# Mutating a nanobody against a Clostridiales flavodoxin

Target, flavodoxin from a Clostridiales bacterium: MNVGIIIFSRTGNTLSVAEKVRDACLAQGHTAVIERISAENEDPNSKLPVRLKNAPDPVRFDAVIFGAPVQGFSLSPIVKAYLTQIPQITGKEVGCFVTQHFPKPWMGGKQAAKQMCSLCQSKGVVVAEIGIINWMNKSRKGQIDDVASMLSRIGG

Starting nanobody (VHH): QVQLVETGGGLVQPGGSLKLSCAASGSSFTFGYMGWYRQAPGKQRELVATMFLDGTIVSEDSVKGRFTISRDNAKNTVYLQMNSLKPEDTAVYYCNAASPALPGVEYWGQGTQVTVSS

The two are predicted to dock like this:
């Protein structure tokens, strides 16, 4: 399948997970590319409405994997804005992951995953499972490997 | 408007101690977490320690036993007691906070320089 891995990454953590996911998708025989979301103001302190600078089109891909960081107990506002403005993606193969600094899911990761689920559902897709990587967790490498393996099975 | 202001940085000899303070002004709410990040020249900003409102502490392994985080919630202030300082602790230290009451917003201070040098 032609897989688009569409992410926002401010510190590089989300990008490094996306690279593992891409490599796992390539090993499964997919074509896979990473596409970056960007905004005119990426300051996490800002309460202003998000204005996207680069918003990759998910319709171009047979399958899409969305990746986002947790920010302030929530899904990144930039990824929220992106998922809010994309077209309906009903019938498309979709996977998701979130990256969180803190070691436990209740420190923001569970809420961010729930928000991402809701946004995908509003665009016509039910995502049964969203990967959560806890960056400060001792099992981070295993979390990344498990999420990359899970997401590489997209379409299959 | 919420502002985080760090104080207590400076120059100290190896083995010395410093206490950082970060006071939040302009807030009528208590933060779900307050904490400290640091950034050395040419390196990425890294978490040092964070304290959640329920008392949970998350800290970097390299500072455990040497740095102690505490909060005064009535003053919206977080502290970092830094003992047994090493040259590797030299960095700009940034205060960071967030509240579930304002999802998606993280507050950052301007930073305070800590230099550990002979």

The site consists mainly of target loops. The nanobody's CDR1, CDR2 and framework cover a hydrophobic patch formed by target Phe73, Phe102, Pro103, Met107 and Met136, while CDR3 runs along target Gln71–Phe73 and Pro44–Lys47. Numbering is sequential along each chain, with no antibody scheme applied.

Nothing here is measured in a lab: the structures and the effects of mutations are all computed. Each candidate is built on and compared with the baseline, the best design so far. Residues belong to the nanobody unless marked as the target's.

## 1. P100R

Pro100 in CDR3 rests on target Phe73. With arginine here, the modelled interface improves, and this candidate becomes the baseline. Arg100 keeps that contact, while Tyr37 reaches target His101 and Val58 reaches target Met136. Releasing proline's backbone constraint may let the nanobody settle better.

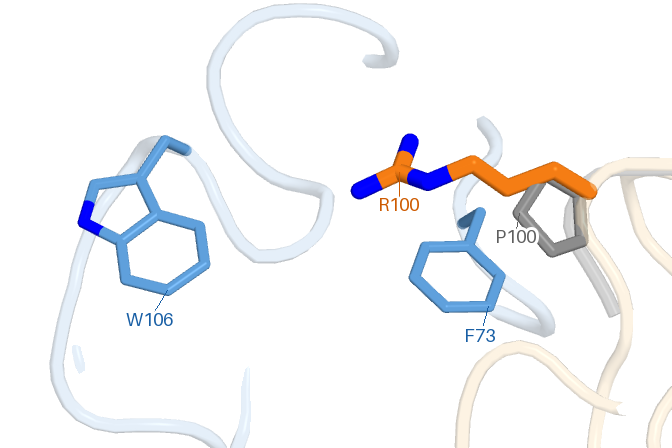
P100R beside target Phe73 and Trp106, with the old side chain gray, the new one orange and target residues blue. In every panel, a dashed line is a polar contact in that particular model; the text goes by what most predictions agree on, which may be fewer bonds.

## 2. L102Y

Leu102 in CDR3 only grazes target Lys47. The mutation is predicted to be neutral and is not kept. Tyr102 finds no stable partner, so the position probably contributes little.

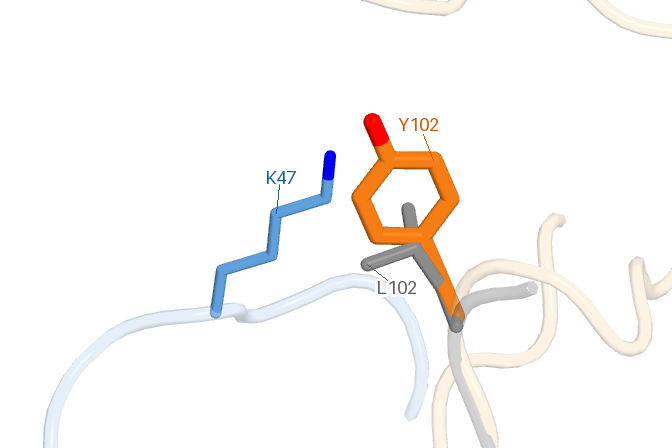
L102Y with target Lys47.

## 3. S59K

Ser59 in CDR2 brushes target Met136. Predicted binding is unchanged, and the baseline stays. Lysine makes the same marginal contact, apparently too peripheral for its charge to matter.

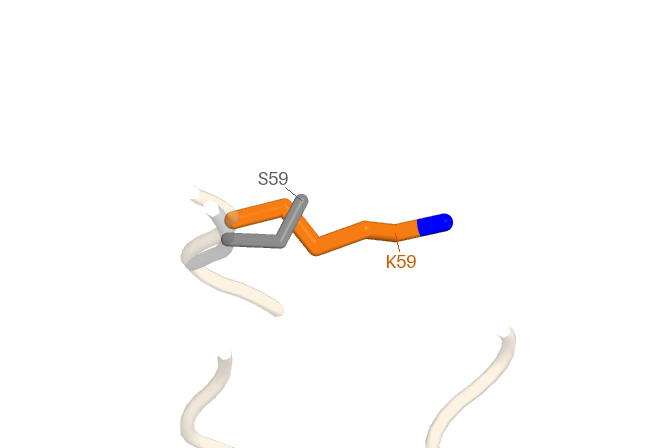
S59K, with no target residue near enough to draw.

## 4. E106R

Glu106 in CDR3 forms a salt bridge with target Arg10, lies against target Gln71 and hydrogen-bonds to the backbone of target Pro44, Asn45 and Gly72. The candidate is predicted to bind more weakly. Arg106 still touches target Gln71 and Gly72, but loses those bonds and brings positive charge close to target Arg10, likely turning attraction into repulsion.

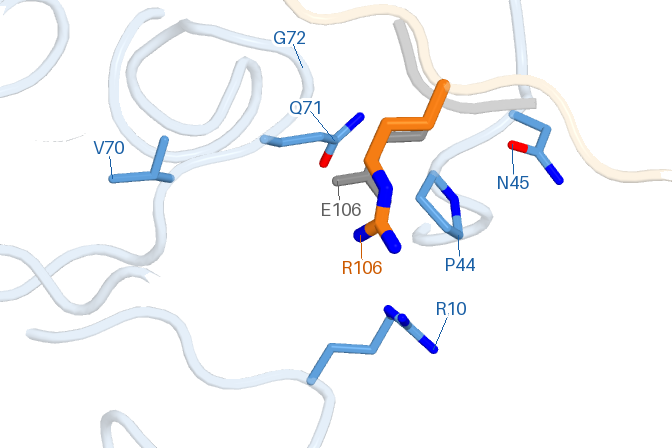
E106R among target Arg10, Pro44, Asn45, Gln71 and Gly72.

## 5. S99R/L102I/P103A

These CDR3 residues make only light contact: Ser99 with target Phe73, Leu102 with target Lys47, and Pro103 with target Gly72 and Ser74. The modelled interface deteriorates sharply. No reliable binding pose emerges; the loop's shape may be disturbed, but no single mutation can be blamed.

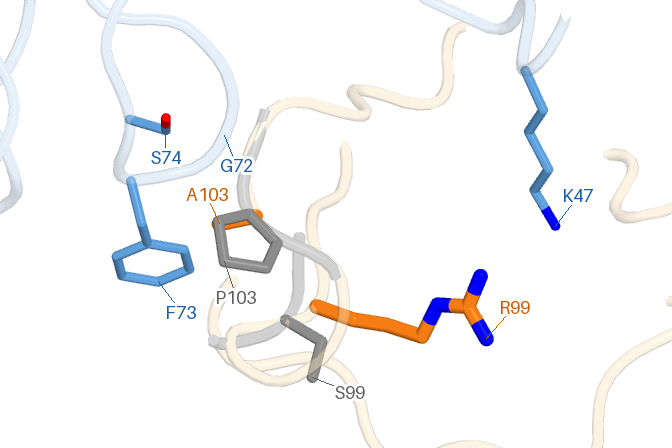
P103A and S99R near target Lys47, Gly72, Phe73 and Ser74.

## 6. V58G

Val58 in CDR2 sits against target Pro103, Met107 and Met136. The mutation is predicted to be deleterious. Glycine retains only a faint contact with target Met136, presumably leaving this hydrophobic surface uncovered.

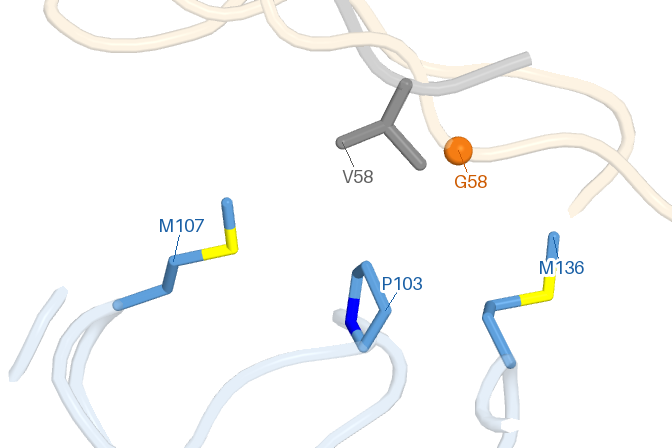
V58G facing target Pro103, Met107 and Met136.

## 7. F52L/R100E/V105S

Phe52 in CDR2 contacts target Phe73, Phe102 and Met107. Arg100 lies on target Phe73, and Val105 skims target Pro44, Asn45 and Gly72. Predicted binding is much weaker.

Leu52 keeps only target Met107, Glu100 stays on target Phe73, and Ser105 hardly engages. Glu106 also loses its backbone bonds to target Pro44 and Asn45. Lost aromatic packing is a plausible cause, though the mutations are not separated.

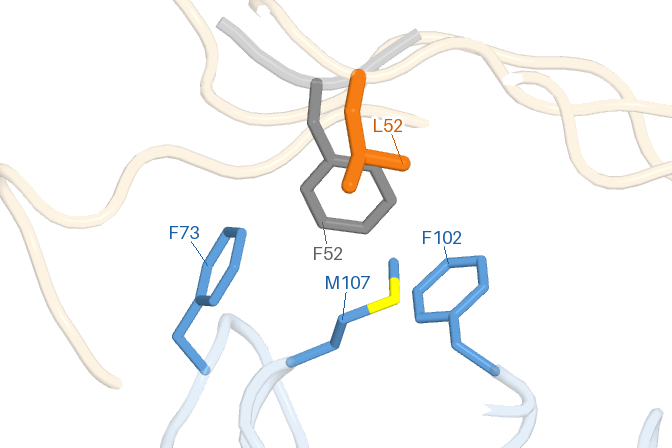
F52L with target Phe73, Phe102 and Met107.

## 8. G104T

Gly104 in CDR3 uses its backbone to hydrogen-bond with target Gln71 and Gly72. The candidate ranks worse. Thr104 keeps the first bond and gains packing against target Ser74 and Pro77, but loses the second. A side chain probably hinders the close backbone approach that glycine allows.

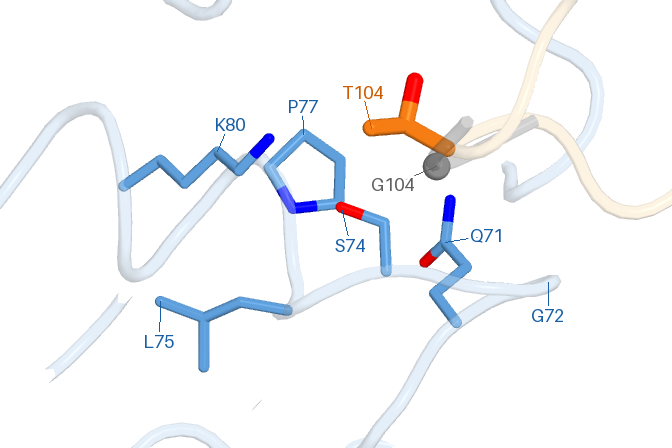
G104T near target Gln71, Gly72, Ser74 and Pro77.

## 9. P103S/V105T/E106L

Pro103 and Val105 touch the target lightly, whereas Glu106 holds the salt bridge to target Arg10 and several hydrogen bonds. The combination is predicted to be strongly deleterious, and the model cannot place the nanobody with confidence. Removing the acid is a reasonable suspect given E106R, although the other mutations may contribute.

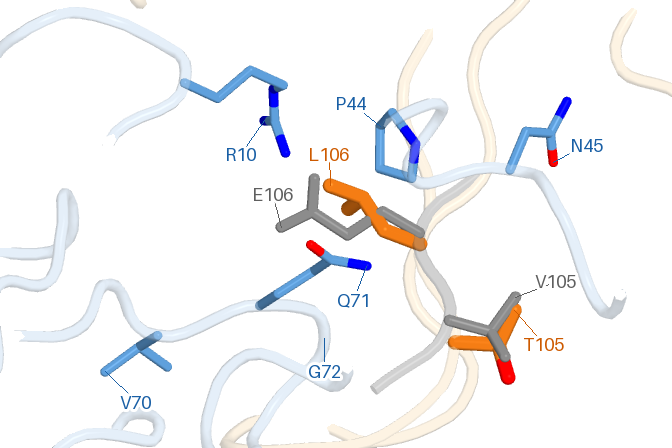
E106L and V105T overlaid on the baseline pose, near target Arg10, Pro44, Asn45, Gln71 and Gly72.

## 10. Y33W/F52Y/S99D

Tyr33 in CDR1 and Phe52 both contact target Phe73 and Phe102, while Ser99 just reaches target Phe73. This candidate ranks far worse and has no dependable pose. Larger rings might crowd the hydrophobic patch, or the new charge might suit it poorly.

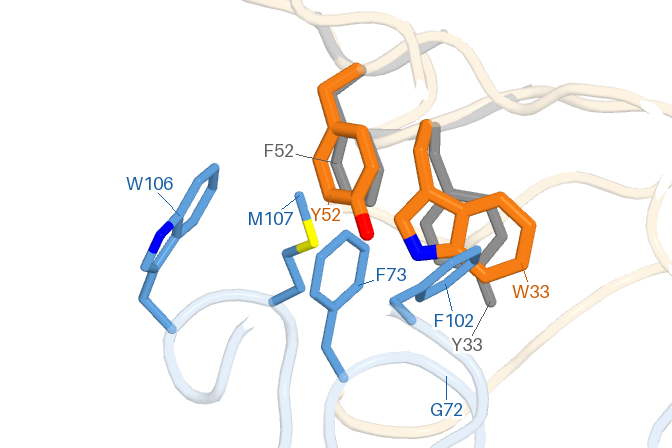
F52Y and Y33W overlaid on the baseline pose, near target Phe73, Phe102 and Met107.

## 11. G104L

Gly104 again is the residue bonded through its backbone to target Gln71 and Gly72. With leucine, the modelled interface deteriorates severely, leaving no trustworthy pose. Since threonine is also unfavorable, there seems to be little room for a side chain.

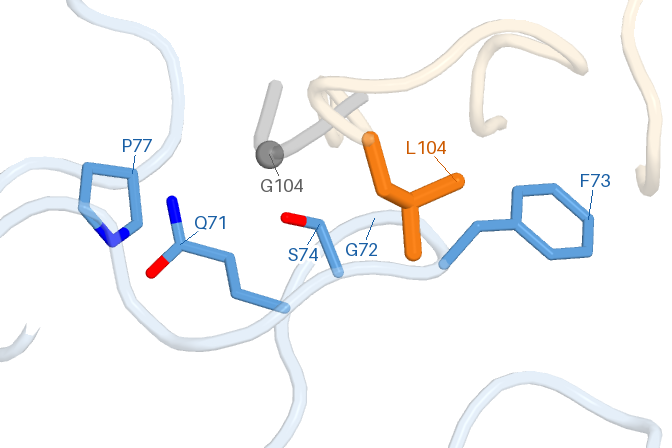
G104L overlaid on the baseline pose, beside target Gln71, Gly72, Phe73, Ser74 and Pro77.

## 12. Y107W

Tyr107 in CDR3 leans on target Lys47. The mutation is predicted to be neutral, so tyrosine stays. Trp107 only grazes target Asn45 and Lys47, suggesting that ring packing here is dispensable.

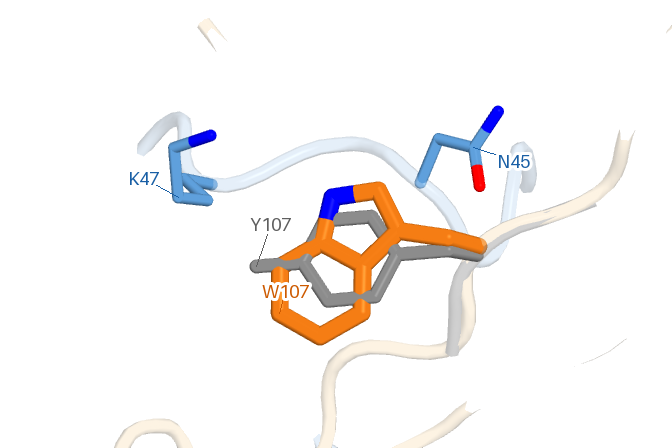
Y107W with target Asn45 and Lys47.

## 13. Y107R

The same Tyr107, against target Lys47, now becomes arginine. Predicted binding is stronger, and Y107R joins P100R in the baseline.

Arg107 itself makes only glancing contact with target Asn45 and Lys47, so the benefit is probably indirect, through a shift of CDR3. Gly104 trades its bonds with target Gln71 and Gly72 for one to the backbone of target Phe73. Val105 now meets target Pro77 and Tyr33 meets target Gly72, while Glu106 loses its bond to target Pro44.

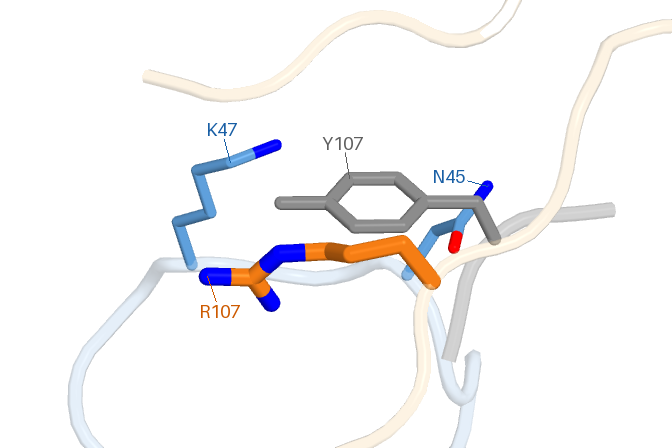
Y107R with target Asn45 and Lys47.

## 14. F52M/R100L/R107F

Phe52 now contacts target Phe102 and Met107, Arg100 rests on target Phe73, and Arg107 brushes target Asn45 and Lys47. The candidate is predicted to bind much more weakly.

Met52 swaps target Phe102 for target Phe73, Leu100 keeps its predecessor's contact, and Phe107 touches little. Gly104 returns to its earlier bonding pattern. Both that reversal and the missing ring at 52 could contribute.

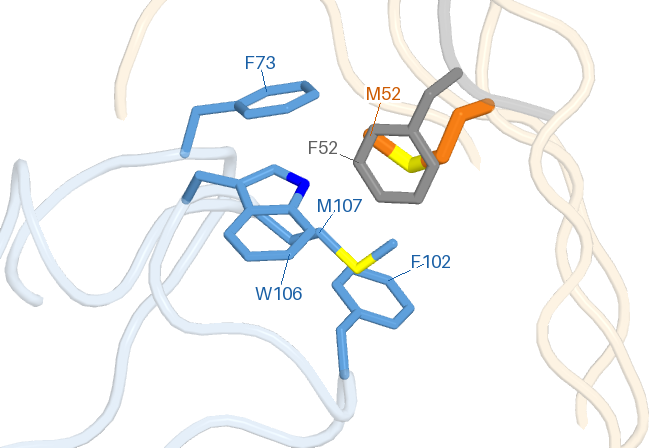
F52M near target Phe73, Phe102, Trp106 and Met107.

## 15. F52R/T56M/V105F

Phe52 covers target Phe102 and Met107, Thr56 in CDR2 touches target Trp106, and Val105 sits on target Ser74 and Pro77. The trio is predicted to be highly deleterious, with no credible pose. A charge in the hydrophobic patch or excess bulk at 105 could be responsible.

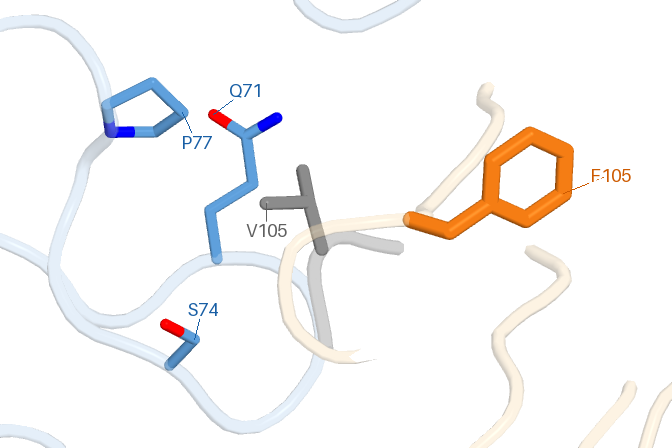
V105F beside target Gln71, Ser74 and Pro77.

## 16. L53D/P103N/V105L

Leu53 in CDR2 has no lasting target contact. Pro103 hydrogen-bonds through its backbone to target Ser74, and Val105 contacts target Ser74 and Pro77. The candidate is predicted to bind more tightly, and all three mutations enter the baseline.

Asp53 remains out of contact. Asn103 makes backbone hydrogen bonds to target Ser74 and Gln115, and Leu105 extends its packing to target Gln71. The CDR3 changes look the likelier source of the gain, but neither is tested alone.

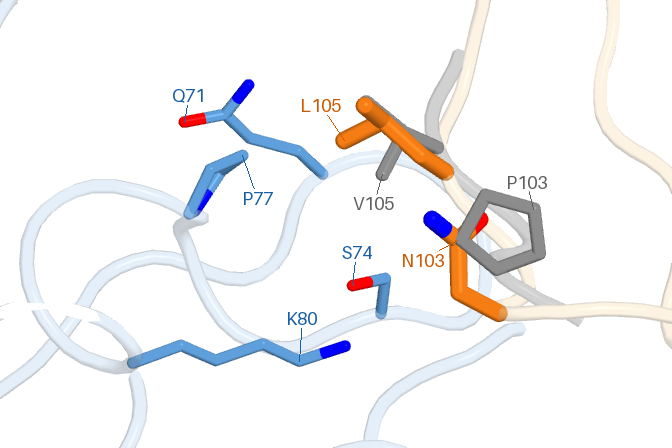
P103N and V105L near target Gln71, Ser74, Pro77 and Lys80.

## 17. R100G/N103P/L105V

Arg100 lies on target Phe73 and now also bonds through its backbone to target Gln111. Asn103 bonds to target Ser74 and Gln115, and Leu105 covers target Gln71, Ser74 and Pro77. Predicted binding is far weaker.

Gly100 and Pro103 keep only faint contacts, Val105 has no steady partner, and Glu106 loses a backbone bond to target Gln71. CDR3 appears to loosen as a whole.

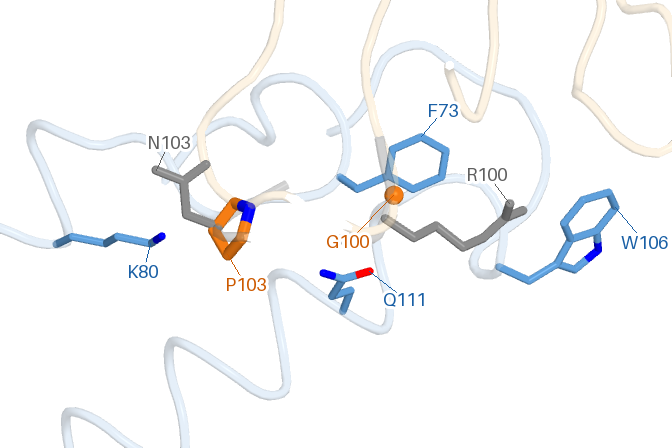
N103P and R100G near target Phe73, Lys80, Trp106 and Gln111.

## 18. R107P

Arg107 makes just a slight contact with target Asn45. With proline, the candidate ranks far worse. Pro107 skims target Pro44 and Asn45, but the main changes lie elsewhere. Despite some new bonds, Arg100 loses its bond to target Gln111, Asn103 its bond to target Ser74, and framework Leu47 its contact with target Phe102. Proline's restricted backbone probably distorts the base of CDR3.

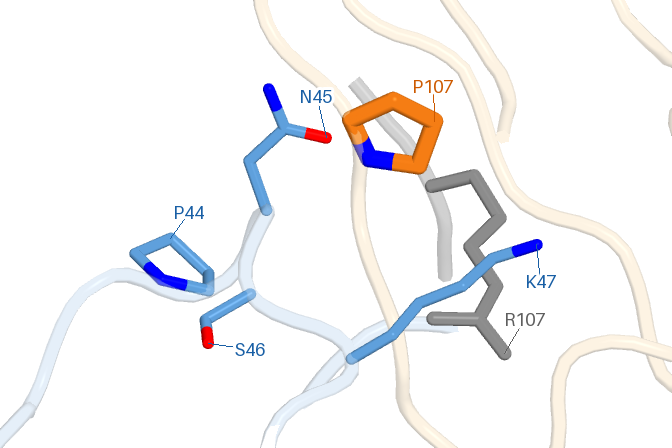
R107P alongside target Pro44, Asn45, Ser46 and Lys47.

## The best design and what the target wants

Candidate 16, carrying L53D/P100R/P103N/V105L/Y107R, is the best overall. It ranks far better than the start, and its interface is predicted with confidence.

Final sequence: QVQLVETGGGLVQPGGSLKLSCAASGSSFTFGYMGWYRQAPGKQRELVATMFDDGTIVSEDSVKGRFTISRDNAKNTVYLQMNSLKPEDTAVYYCNAASRALNGLERWGQGTQVTVSS

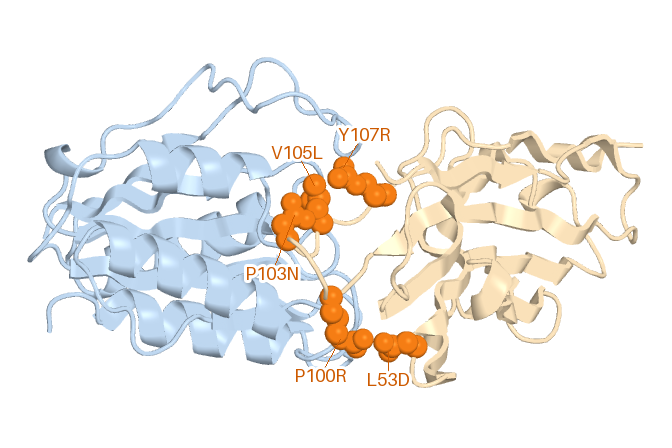
The final complex, with the target pale blue, the nanobody pale orange and side chains that differ from the start as orange spheres.

The predictions favor hydrophobic cover for target Phe73, Phe102, Pro103, Met107 and Met136, supplied by Tyr33, Leu47, Thr50, Phe52, Val58 and Ala98. Position 58 needs its nonpolar side chain. Every candidate replacing Phe52 ranks far worse, though always with other mutations present.

In CDR3, they favor backbone hydrogen bonding along target Gln71–Ser74, with glycine at 104 and glutamate at 106, although the early salt bridge to target Arg10 is not among the final contacts. Arginine is preferred at 100, over target Phe73, and at 107, where it seems to act indirectly. Asn103 and an aliphatic Leu105 are supported only jointly, together with Asp53.

Positions 59 and 102 tolerate the single mutations tried. The predictions argue against glycine at 58, a bulkier residue at 104, positive charge at 106 and proline at 107.